Nanobody variants against a four helix bundle protein

Target, a four helix bundle protein: MMSYRNSEIWQLAKEQSNKIHFMSLKLPRFELYETGSQIRRSSKSMRSNIVEGYGRRSYKREYIRFLIFALASNDETRDHLDSLYETQSLKSKELYLELIELNDKLGKKLNLFIQSVERTQ

Starting nanobody, numbered sequentially along the chain: EVQLLESGGGEVQPGGSLRLSCAASGFTGSIKAMSWYRQAPGKQREWVSTITIRGRTKYAESVKGRFTISRDNAKNTLYLQMSSLRAEDTAVYYCAAAIWELVTGRLHDYWGQGTLVTVKP

Co-folded model of the target and the binder:
């Protein structure tokens, strides 16, 4: 039973991480082991931490812990996106803005989700 | 070895203010987020606030508008400025850091030993 797959936070994390994966493969070659590697790691971490949190959802403190890990990973991913665009390793403004929009949306949804979990008894 | 050392707790009158500090040392990985938690007598530990690598801050609803999380990167120190304190804020306050560890490829959290805040009735 895979109900985390129905959550908006997981769907946004999946979309963001997949698009980042393919974007990173088109970066200049040196980025493969630099920011390209780091952004693949951080974007996949936000996705996996959502899944781990869901598995512990009966334990409020544990659920919030993993959602905070996902939020931290999403924020790191944003820093990597900005760095790649600022240095022109990511040249496409259109793709950058698309990824930033996904990143901002996930960050907002994670914030709301953490607050929702914190309120439950 | 990672160490988080909280300080700044004490007794305060209702409506008063305190500033908590948490000095981080001994880490070799990257700190991705730092958080404050608290545990009142007879209660479960609860999340209070988080600051992420980009400086994004989040707060539990019960402290929003009264507490401010911040950090000083030069000193590797996390702060919690607490104002308009209430009896309900009486708790042991814990600092936590989410640190990426290359060996495991995962985020892990580390905790301080806590500092006691008492708001007189």
């Amino acid at each position: 039973m895979m109900s985390y797959r129905n959550s908006e936070i997981w769907q946004l994390a999946k979309e963001q991480s997949n698009k980042i994966h393919f974007m990173s493969l088109k970066l200049p070659r040196f980025e493969l082991y630099e920011t390209g590697s780091q952004i693949r790691r951080s974007s996949k971490s936000m996705r996996s931490n959502i899944v781990e949190g869901y598995g512990r959802r009966s334990y409020k403190r544990e659920y919030i812990r993993f959602l905070i890990f996902a939020l931290a990973s999403n924020d790191e991913t944003r820093d990597h996106l900005d760095s790649l665009y600022e240095t022109q390793s990511l040249k496409s403004k259109e793709l950058y803005l698309e990824l930033i929009e996904l990143n901002d949306k996930l960050g907002k949804k994670l914030n709301l989700f953490i607050q929702s979990v914190e309120r439950t008894q | 070895e990672v160490q988080l050392l909280e300080s700044g707790g004490g007794e305060v009158q209702p409506g008063g203010s305190l500033r908590l500090s948490c000095a981080a040392s001994g880490f070799t990985g990257s700190i991705k987020a730092m958080s404050w938690y608290r545990q009142a007598p007879g209660k479960q530990r609860e999340w209070v606030s988080t600051i992420t690598i980009r400086g994004r801050t989040k707060y539990a609803e019960s402290v929003k508008g009264r507490f401010t999380i911040s950090r000083d990167n030069a000193k590797n120190t996390l702060y919690l400025q607490m104002s308009s304190l209430r009896a309900e804020d009486t708790a042991v306050y814990y600092c936590a850091a989410a640190i990426w560890e290359l060996v495991t490829g995962r985020l892990h959290d580390y905790w301080g030993q806590g500092t006691l805040v008492t708001v007189k009735p």

Every structure here was computed, and every binding outcome was inferred from those models rather than measured.

Trial 1 swapped S to D at position 35 of the binder, and this variant was predicted to bind far more weakly than the starting design. The serine, in CDR1, had only grazed the target's I68, and with aspartate there was no reliable bound pose. A larger, charged side chain may have been hard to accommodate beside that hydrophobic residue. The starting design remained the current lead.

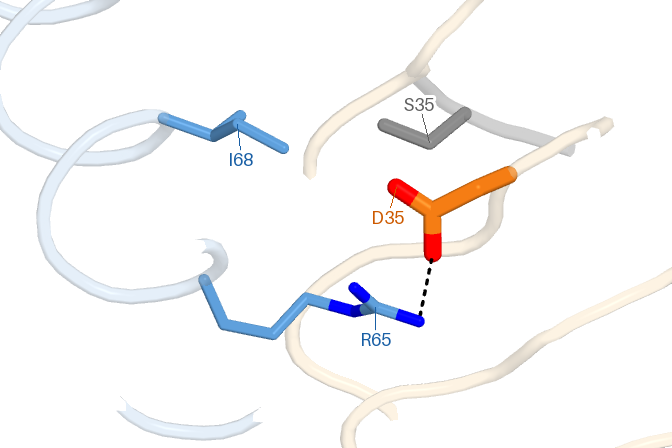
S to D at binder position 35 near target R65 and I68, with the old side chain gray, the new one orange and target residues blue. Dashes in these pictures mark polar contacts in a single prediction; some don't hold up in repeat predictions, and the text doesn't count them.

Trial 2 evaluated W to Y at position 100 together with D to K at position 109, and the computed call was strongly unfavorable. In the binder's CDR3, W100 had rested against the target's R41, while D109 had lain against target R65 and F69 and formed a salt bridge with the arginine. The variant could not be placed with confidence. Lysine would bring a positive charge toward R65, a plausible cause, but the smaller ring at position 100 may also have mattered.

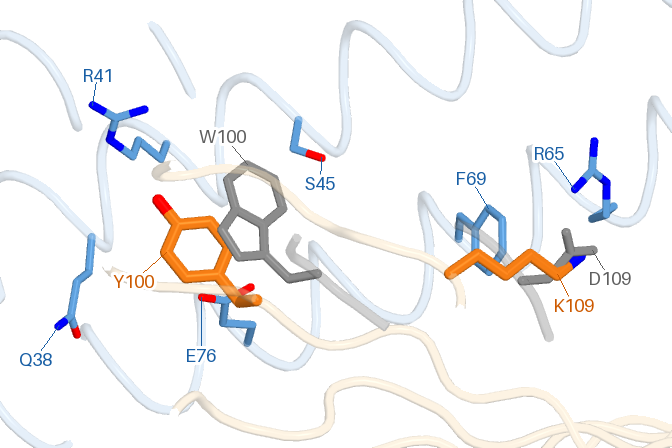
W to Y at binder position 100 and D to K at 109, with target Q38, R41, S45, R65, F69 and E76.

In trial 3, with S to M at position 35 and R to F at position 56, predicted binding suffered badly. Binder R56, in CDR2, had made a salt bridge with the target's D75, although it also sat near the like charge of target R78. No dependable pose emerged. Phenylalanine could not keep that bridge, and methionine may have crowded target I68 where serine had fitted, but the two effects were not separated.

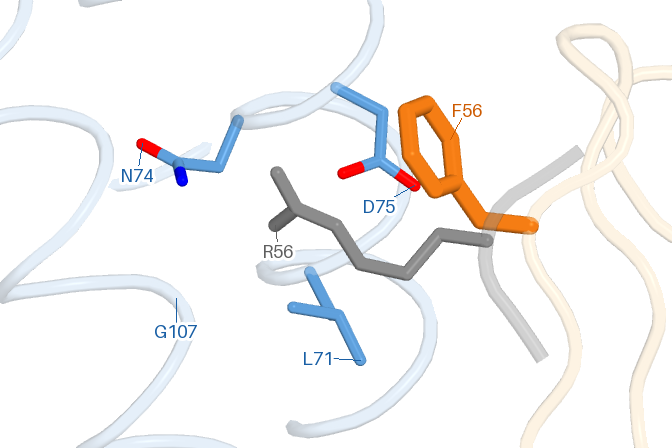
R to F at binder position 56, with target L71, N74, D75 and G107.

Trial 4, R to E at position 106, amounted to a large predicted setback. This CDR3 arginine had paired with the target's E52, and the variant had no convincing position on the target. The swap probably turned an attraction into a repulsion between two carboxylates.

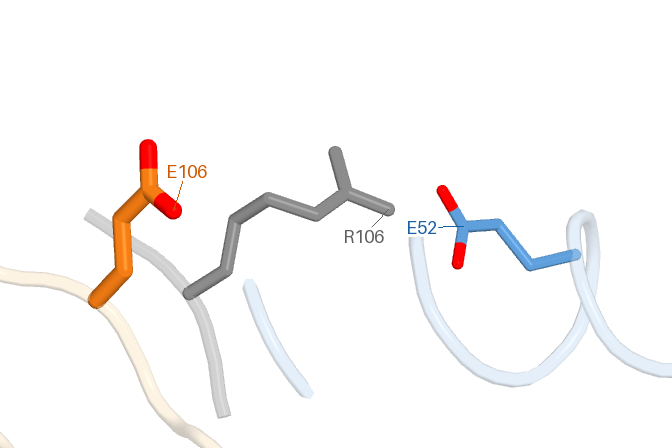
R to E at binder position 106, overlaid on the earlier design's pose, with target E52.

For the trial 5 variant, T to K at position 52, the modelled interface bound far worse. Binder T52, in CDR2, had sat against the target's D75 and hydrogen bonded to it. Lysine might seem a natural partner for aspartate, yet it gave no reliable pose. The likely reading was that this spot suited a short hydroxyl side chain and lacked room for a long charged one.

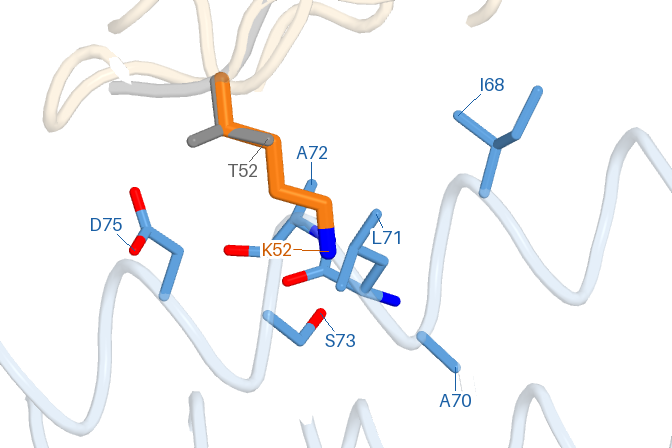
T to K at binder position 52, overlaid on the earlier design's pose, with target I68, L71, A72 and D75.

Trial 6 swapped S to R at position 30 and K to F at position 58, which together were expected to raise affinity for the target. Binder position 30, in CDR1, had no consistent contact before or after. At position 58, phenylalanine lay against the target's L71 and N111, just as lysine had. An aromatic ring probably suited the hydrophobic L71 better than a charged chain, although neither swap was tried alone. Both were carried forward in the current lead.

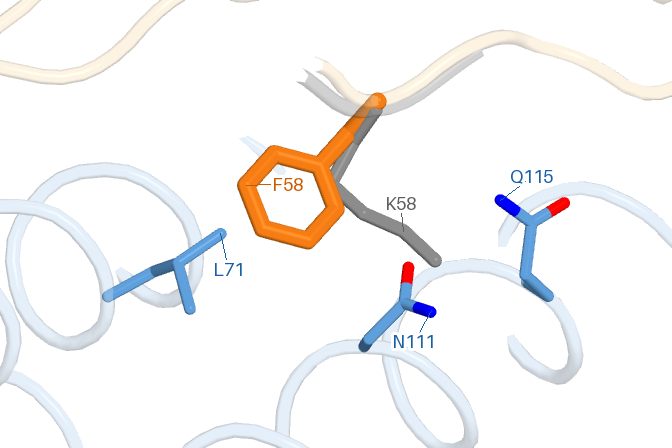
K to F at binder position 58, with target L71, N111 and Q115.

Trial 7 swapped T to R at position 52, giving a far weaker predicted binder than the current lead. Threonine had still been hydrogen bonded to the target's D75, and the arginine variant could not be confidently placed. As with lysine, an opposite charge apparently could not make up for losing a compact fit against the aspartate.

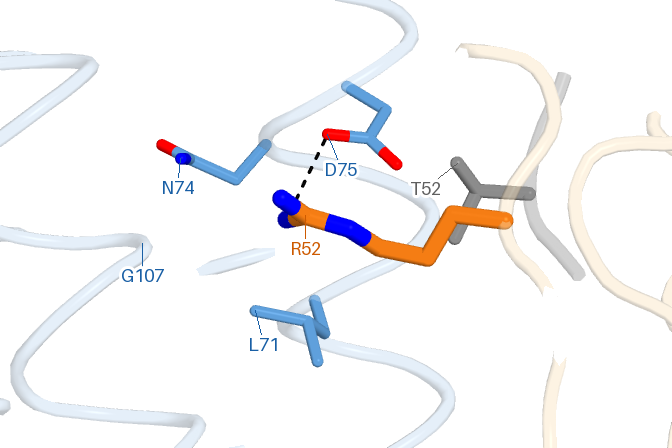
T to R at binder position 52, with target L71, N74, D75 and G107.

Trial 8 tested F to K at position 58 with H to T at position 108, and the prediction was strongly unfavorable. The first swap removed the ring from beside the target's L71 and N111, and the second replaced a CDR3 histidine that had only brushed target F69. No trustworthy pose remained. Since the starting design had held a pose with K58, the return to lysine may not have been the whole explanation.

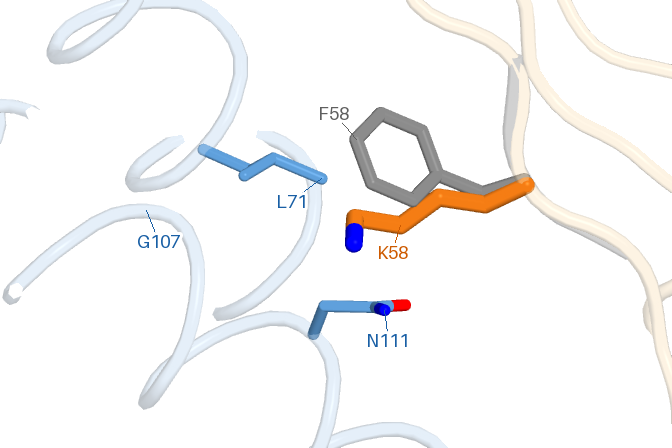
F to K at binder position 58, overlaid on the earlier design's pose, with target L71, G107 and N111.

In trial 9, with R to D at position 54 and W to F at position 100, computed binding suffered severely. Binder R54, in CDR2, had stretched along the target's D75, R78 and D79, holding D75 through both a salt bridge and a backbone hydrogen bond. The variant had no credible pose. Aspartate was probably repelled by the two target acids, while any cost of shrinking the ring against target R41 could not be judged separately.

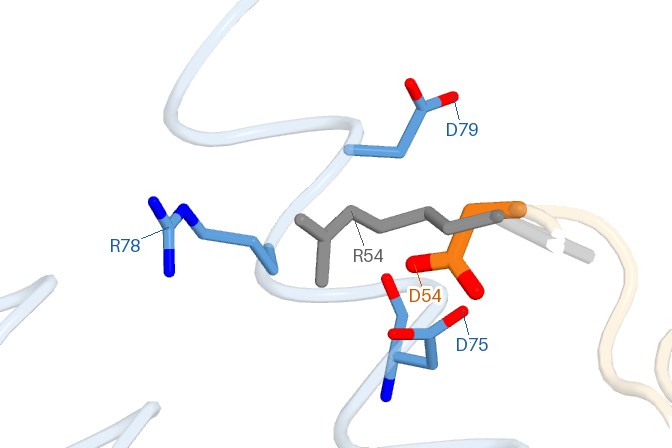
R to D at binder position 54, overlaid on the earlier design's pose, with target D75, R78 and D79.

Trial 10, D to R at position 109, came out as a major setback in the predictions. The aspartate had touched the target's F69 and formed a salt bridge with target R65, and reversing its charge left no reliable complex. This swap stood alone, so the loss could be traced to position 109. Together with the earlier lysine variant, it suggested that R65 needed an acidic partner.

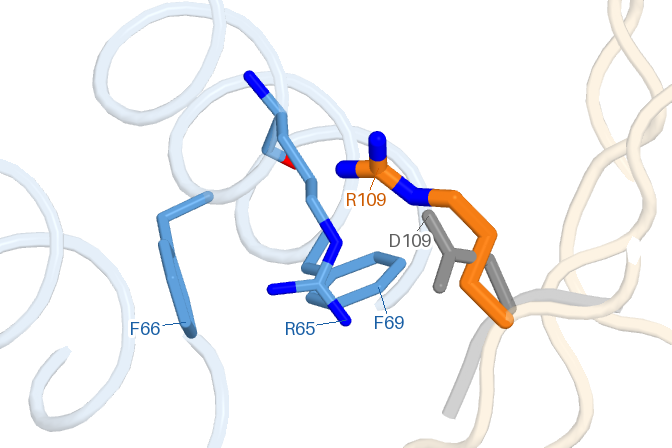
D to R at binder position 109, overlaid on the earlier design's pose, with target R65, F66 and F69.

For the trial 11 variant, L to R at position 107 and D to S at position 109, the interface was predicted to bind far worse. Binder L107 had leaned on the target's F69. Arginine kept that contact, reached target F66, and added a hydrogen bond to N49 and a salt bridge with E52. Binder R56 also gained a hydrogen bond to target N103.

Against those gains, binder S109 still touched target R65 but had neither the salt bridge nor the contact with F69. Binder R106 lost its own bridge to E52, and W100 came away from target R41. The new arginine thus seemed to take over its neighbor's partner, and the added contacts apparently did not repay what CDR3 had given up.

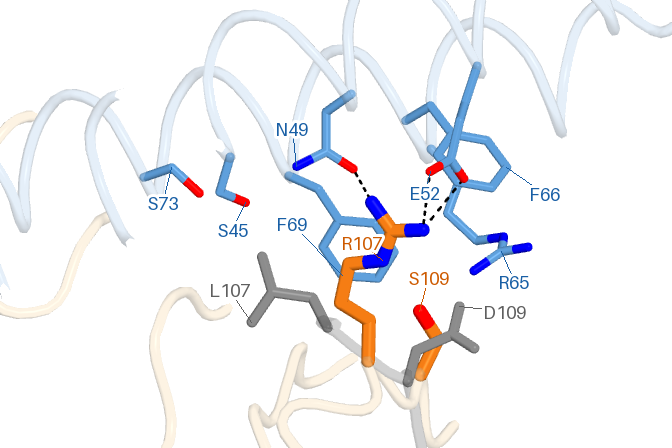
L to R at binder position 107 and D to S at 109, with target N49, E52, R65, F66 and F69.

Trial 12 combined T to N at position 52 with L to F at position 107, and the pair was expected to lower affinity sharply. The old residues had met the target's D75 and F69, respectively, and the variant gave no dependable pose. Asparagine can donate a hydrogen bond but may have lacked threonine's fit, and phenylalanine may have been too bulky. Either swap could have been responsible.

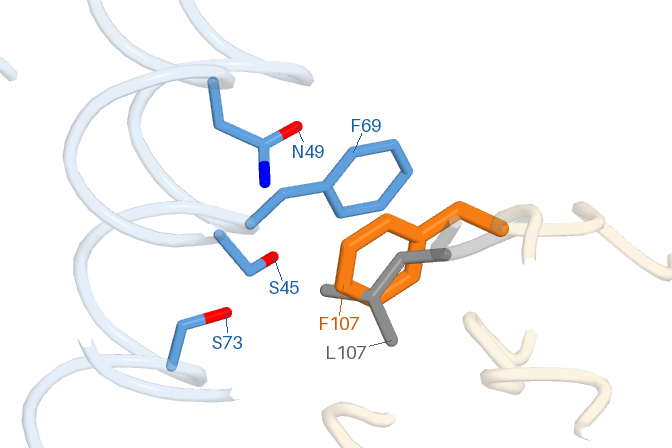
L to F at binder position 107, with target S45, N49, F69 and S73.

Trial 13 swapped R to N at position 54 and L to F at position 107, and the variant was modelled as a much weaker binder than the current lead. Binder N54 hydrogen bonded to the backbone of the target's D75 but lost the salt bridge and the packing along D75, R78 and D79. Binder F107 still lay against target F69.

Elsewhere, binder R56 settled against target D75, binder W100 reached target S45, and binder K32 no longer sat near the like charge of target R41. The lost contacts pointed toward position 54, but phenylalanine at 107 had now appeared in two poor variants and could not be cleared.

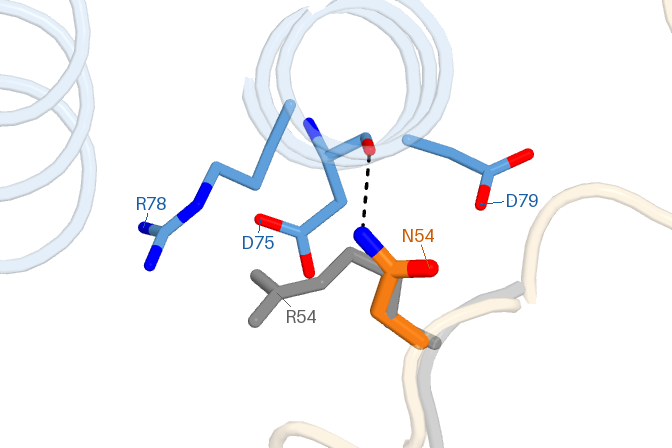
R to N at binder position 54, with target D75, R78 and D79.

Trial 14 evaluated F to K at position 58 with A to Y at position 98, and the computed verdict was heavily unfavorable. Binder A98, in CDR3, had fitted its methyl group against the target's F69. The variant could not be placed reliably. Tyrosine may have overfilled that space, though the binder also lost its ring beside target L71 and N111.

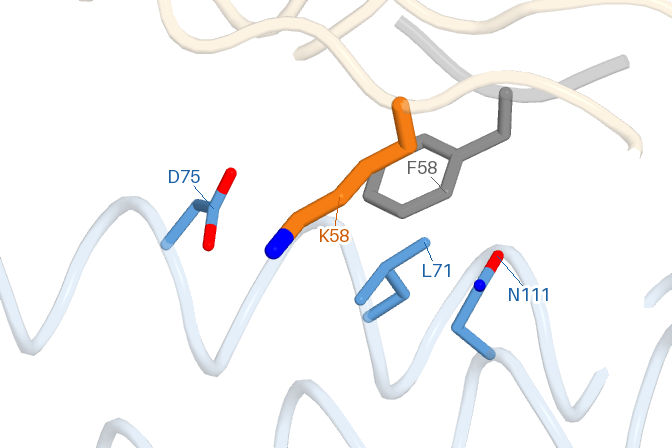
F to K at binder position 58, with target L71, D75 and N111.

In trial 15, with T to I at position 104, predicted binding improved. Neither side chain at this CDR3 position made a lasting contact with the target, so the contacts did not explain the gain. Isoleucine joined R30 and F58 in the current lead.

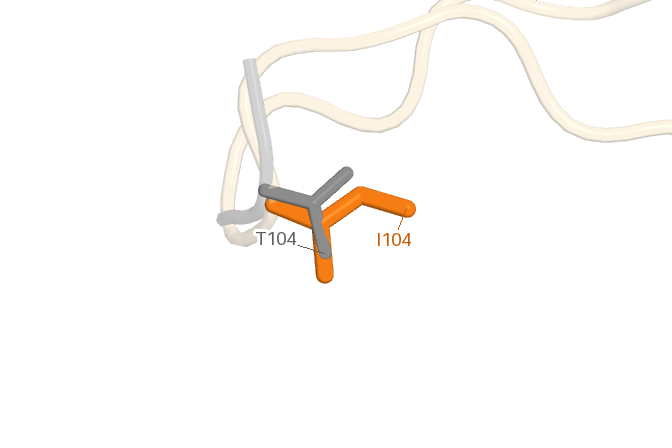
T to I at binder position 104, with no target residue near enough to be drawn.

Trial 16, R to D at position 54 on its own, was a large predicted setback. The arginine had still been bridging to the target's D75 and lying along R78 and D79, and no convincing pose survived its replacement. Binder W100 was untouched this time, so the swap at 54 was sufficient. Despite the nearby R78, this patch of the target seemed to behave as an acidic surface.

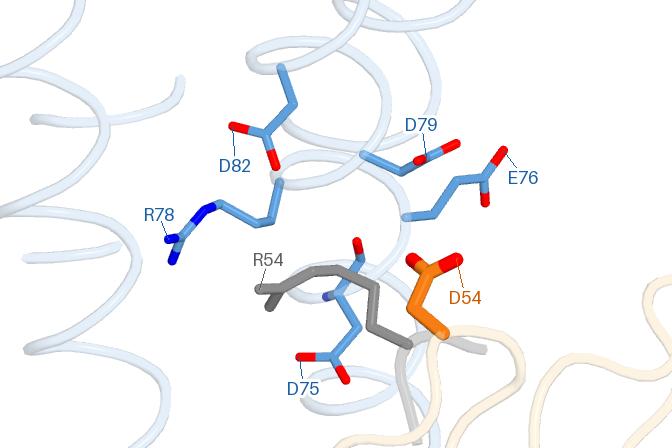
R to D at binder position 54, with target D75, E76, R78, D79 and D82.

For the trial 17 variant, A to P at position 33 and R to Y at position 56, the computed interface bound far worse. In the current lead, A33 of CDR1 had only skimmed the target's A72, and R56 had only slight contact with target D75. Proline pressed against target F69 and A72, tyrosine met target L71 and N111, and the binder shifted its pose.

Binder T50 and T52 gained contacts with target I68 and L71, respectively, and binder R54 hydrogen bonded to target N103. Several like-charge pairs also separated. These changes looked helpful individually and did not explain the result, although the shifted pose may have fitted less well as a whole.

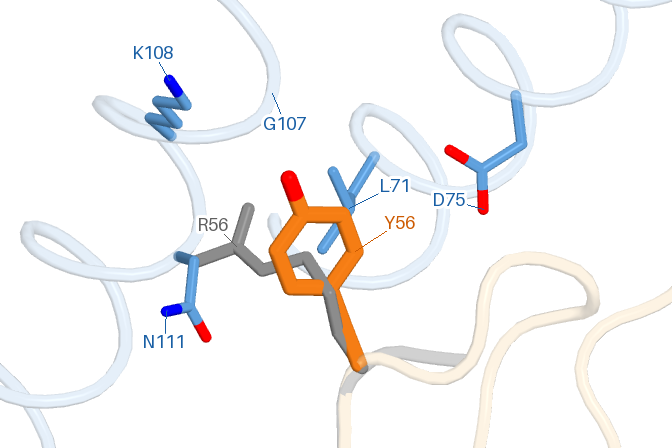
R to Y at binder position 56, with the old binder overlaid on the new pose and target L71, D75, G107, K108 and N111.

Trial 18 swapped I to L at position 53 and V to S at position 103, and the pair was expected to raise affinity. Binder I53, in CDR2, had rested on the target's D75, whereas leucine lay against target E76 and made a backbone hydrogen bond to D75. Position 103, in CDR3, had no regular contact in either form. Leucine branches farther from the backbone and may have let the loop sit better, but its share of the gain was not isolated. Both swaps were kept.

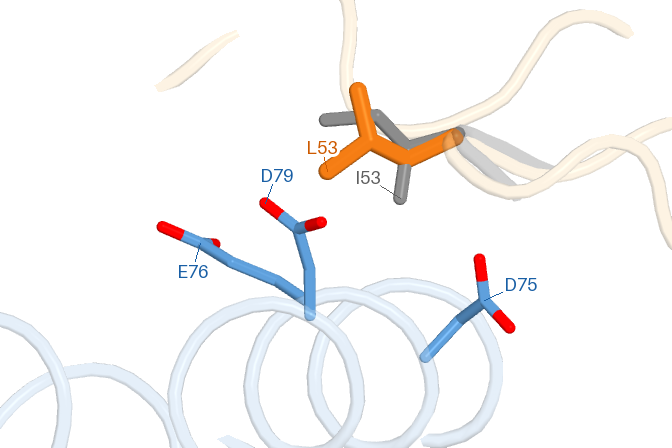
I to L at binder position 53, with target D75, E76 and D79.

The best design overall was the trial 18 variant, carrying R30, L53, F58, S103 and I104. It was predicted to bind far better than the start, with a confidently modelled interface. In that model, binder R30 formed a salt bridge with target D79 and binder Y59 made a backbone hydrogen bond to target Q115, while the starting salt bridges from binder R56 and R106 were absent.

Its sequence was: EVQLLESGGGEVQPGGSLRLSCAASGFTGRIKAMSWYRQAPGKQREWVSTITLRGRTFYAESVKGRFTISRDNAKNTLYLQMSSLRAEDTAVYYCAAAIWELSIGRLHDYWGQGTLVTVKP

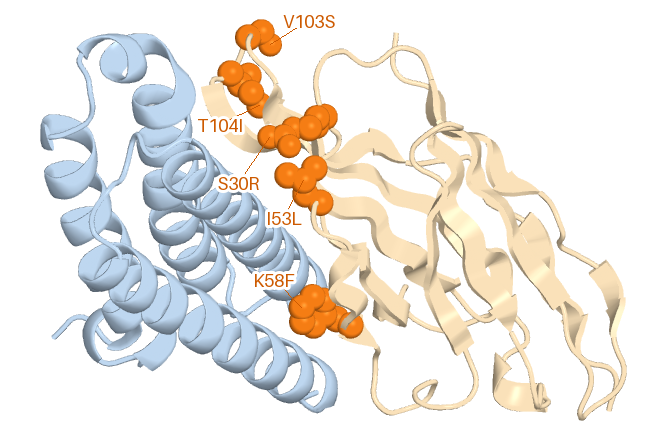
The whole final complex, with the target pale blue, the binder pale orange and side chains that differ from the start shown as orange spheres.

The predictions favored a binder that met the target's acidic D75, E76 and D79 with a compact threonine at 52, an arginine at 54 and further positive charges at 30 and 32, while offering an aspartate at 109 to target R65. Nonpolar packing carried much of the rest: binder W47 on target I64, I68 and I114, a small A98 and an aliphatic L107 on target F69, and W100 along target R41. The favored designs also had an aromatic ring at 58 and leucine at 53, each introduced alongside another swap, and isoleucine at 104 helped without a steady contact.

The predictions argued most clearly against long basic side chains at binder position 52, an acid at 35, 54 or 106, and a positive charge at 109. Added bulk at 33, 35, 98 or 107 and aromatic rings at 56 also looked worth avoiding, though that evidence came only from paired swaps.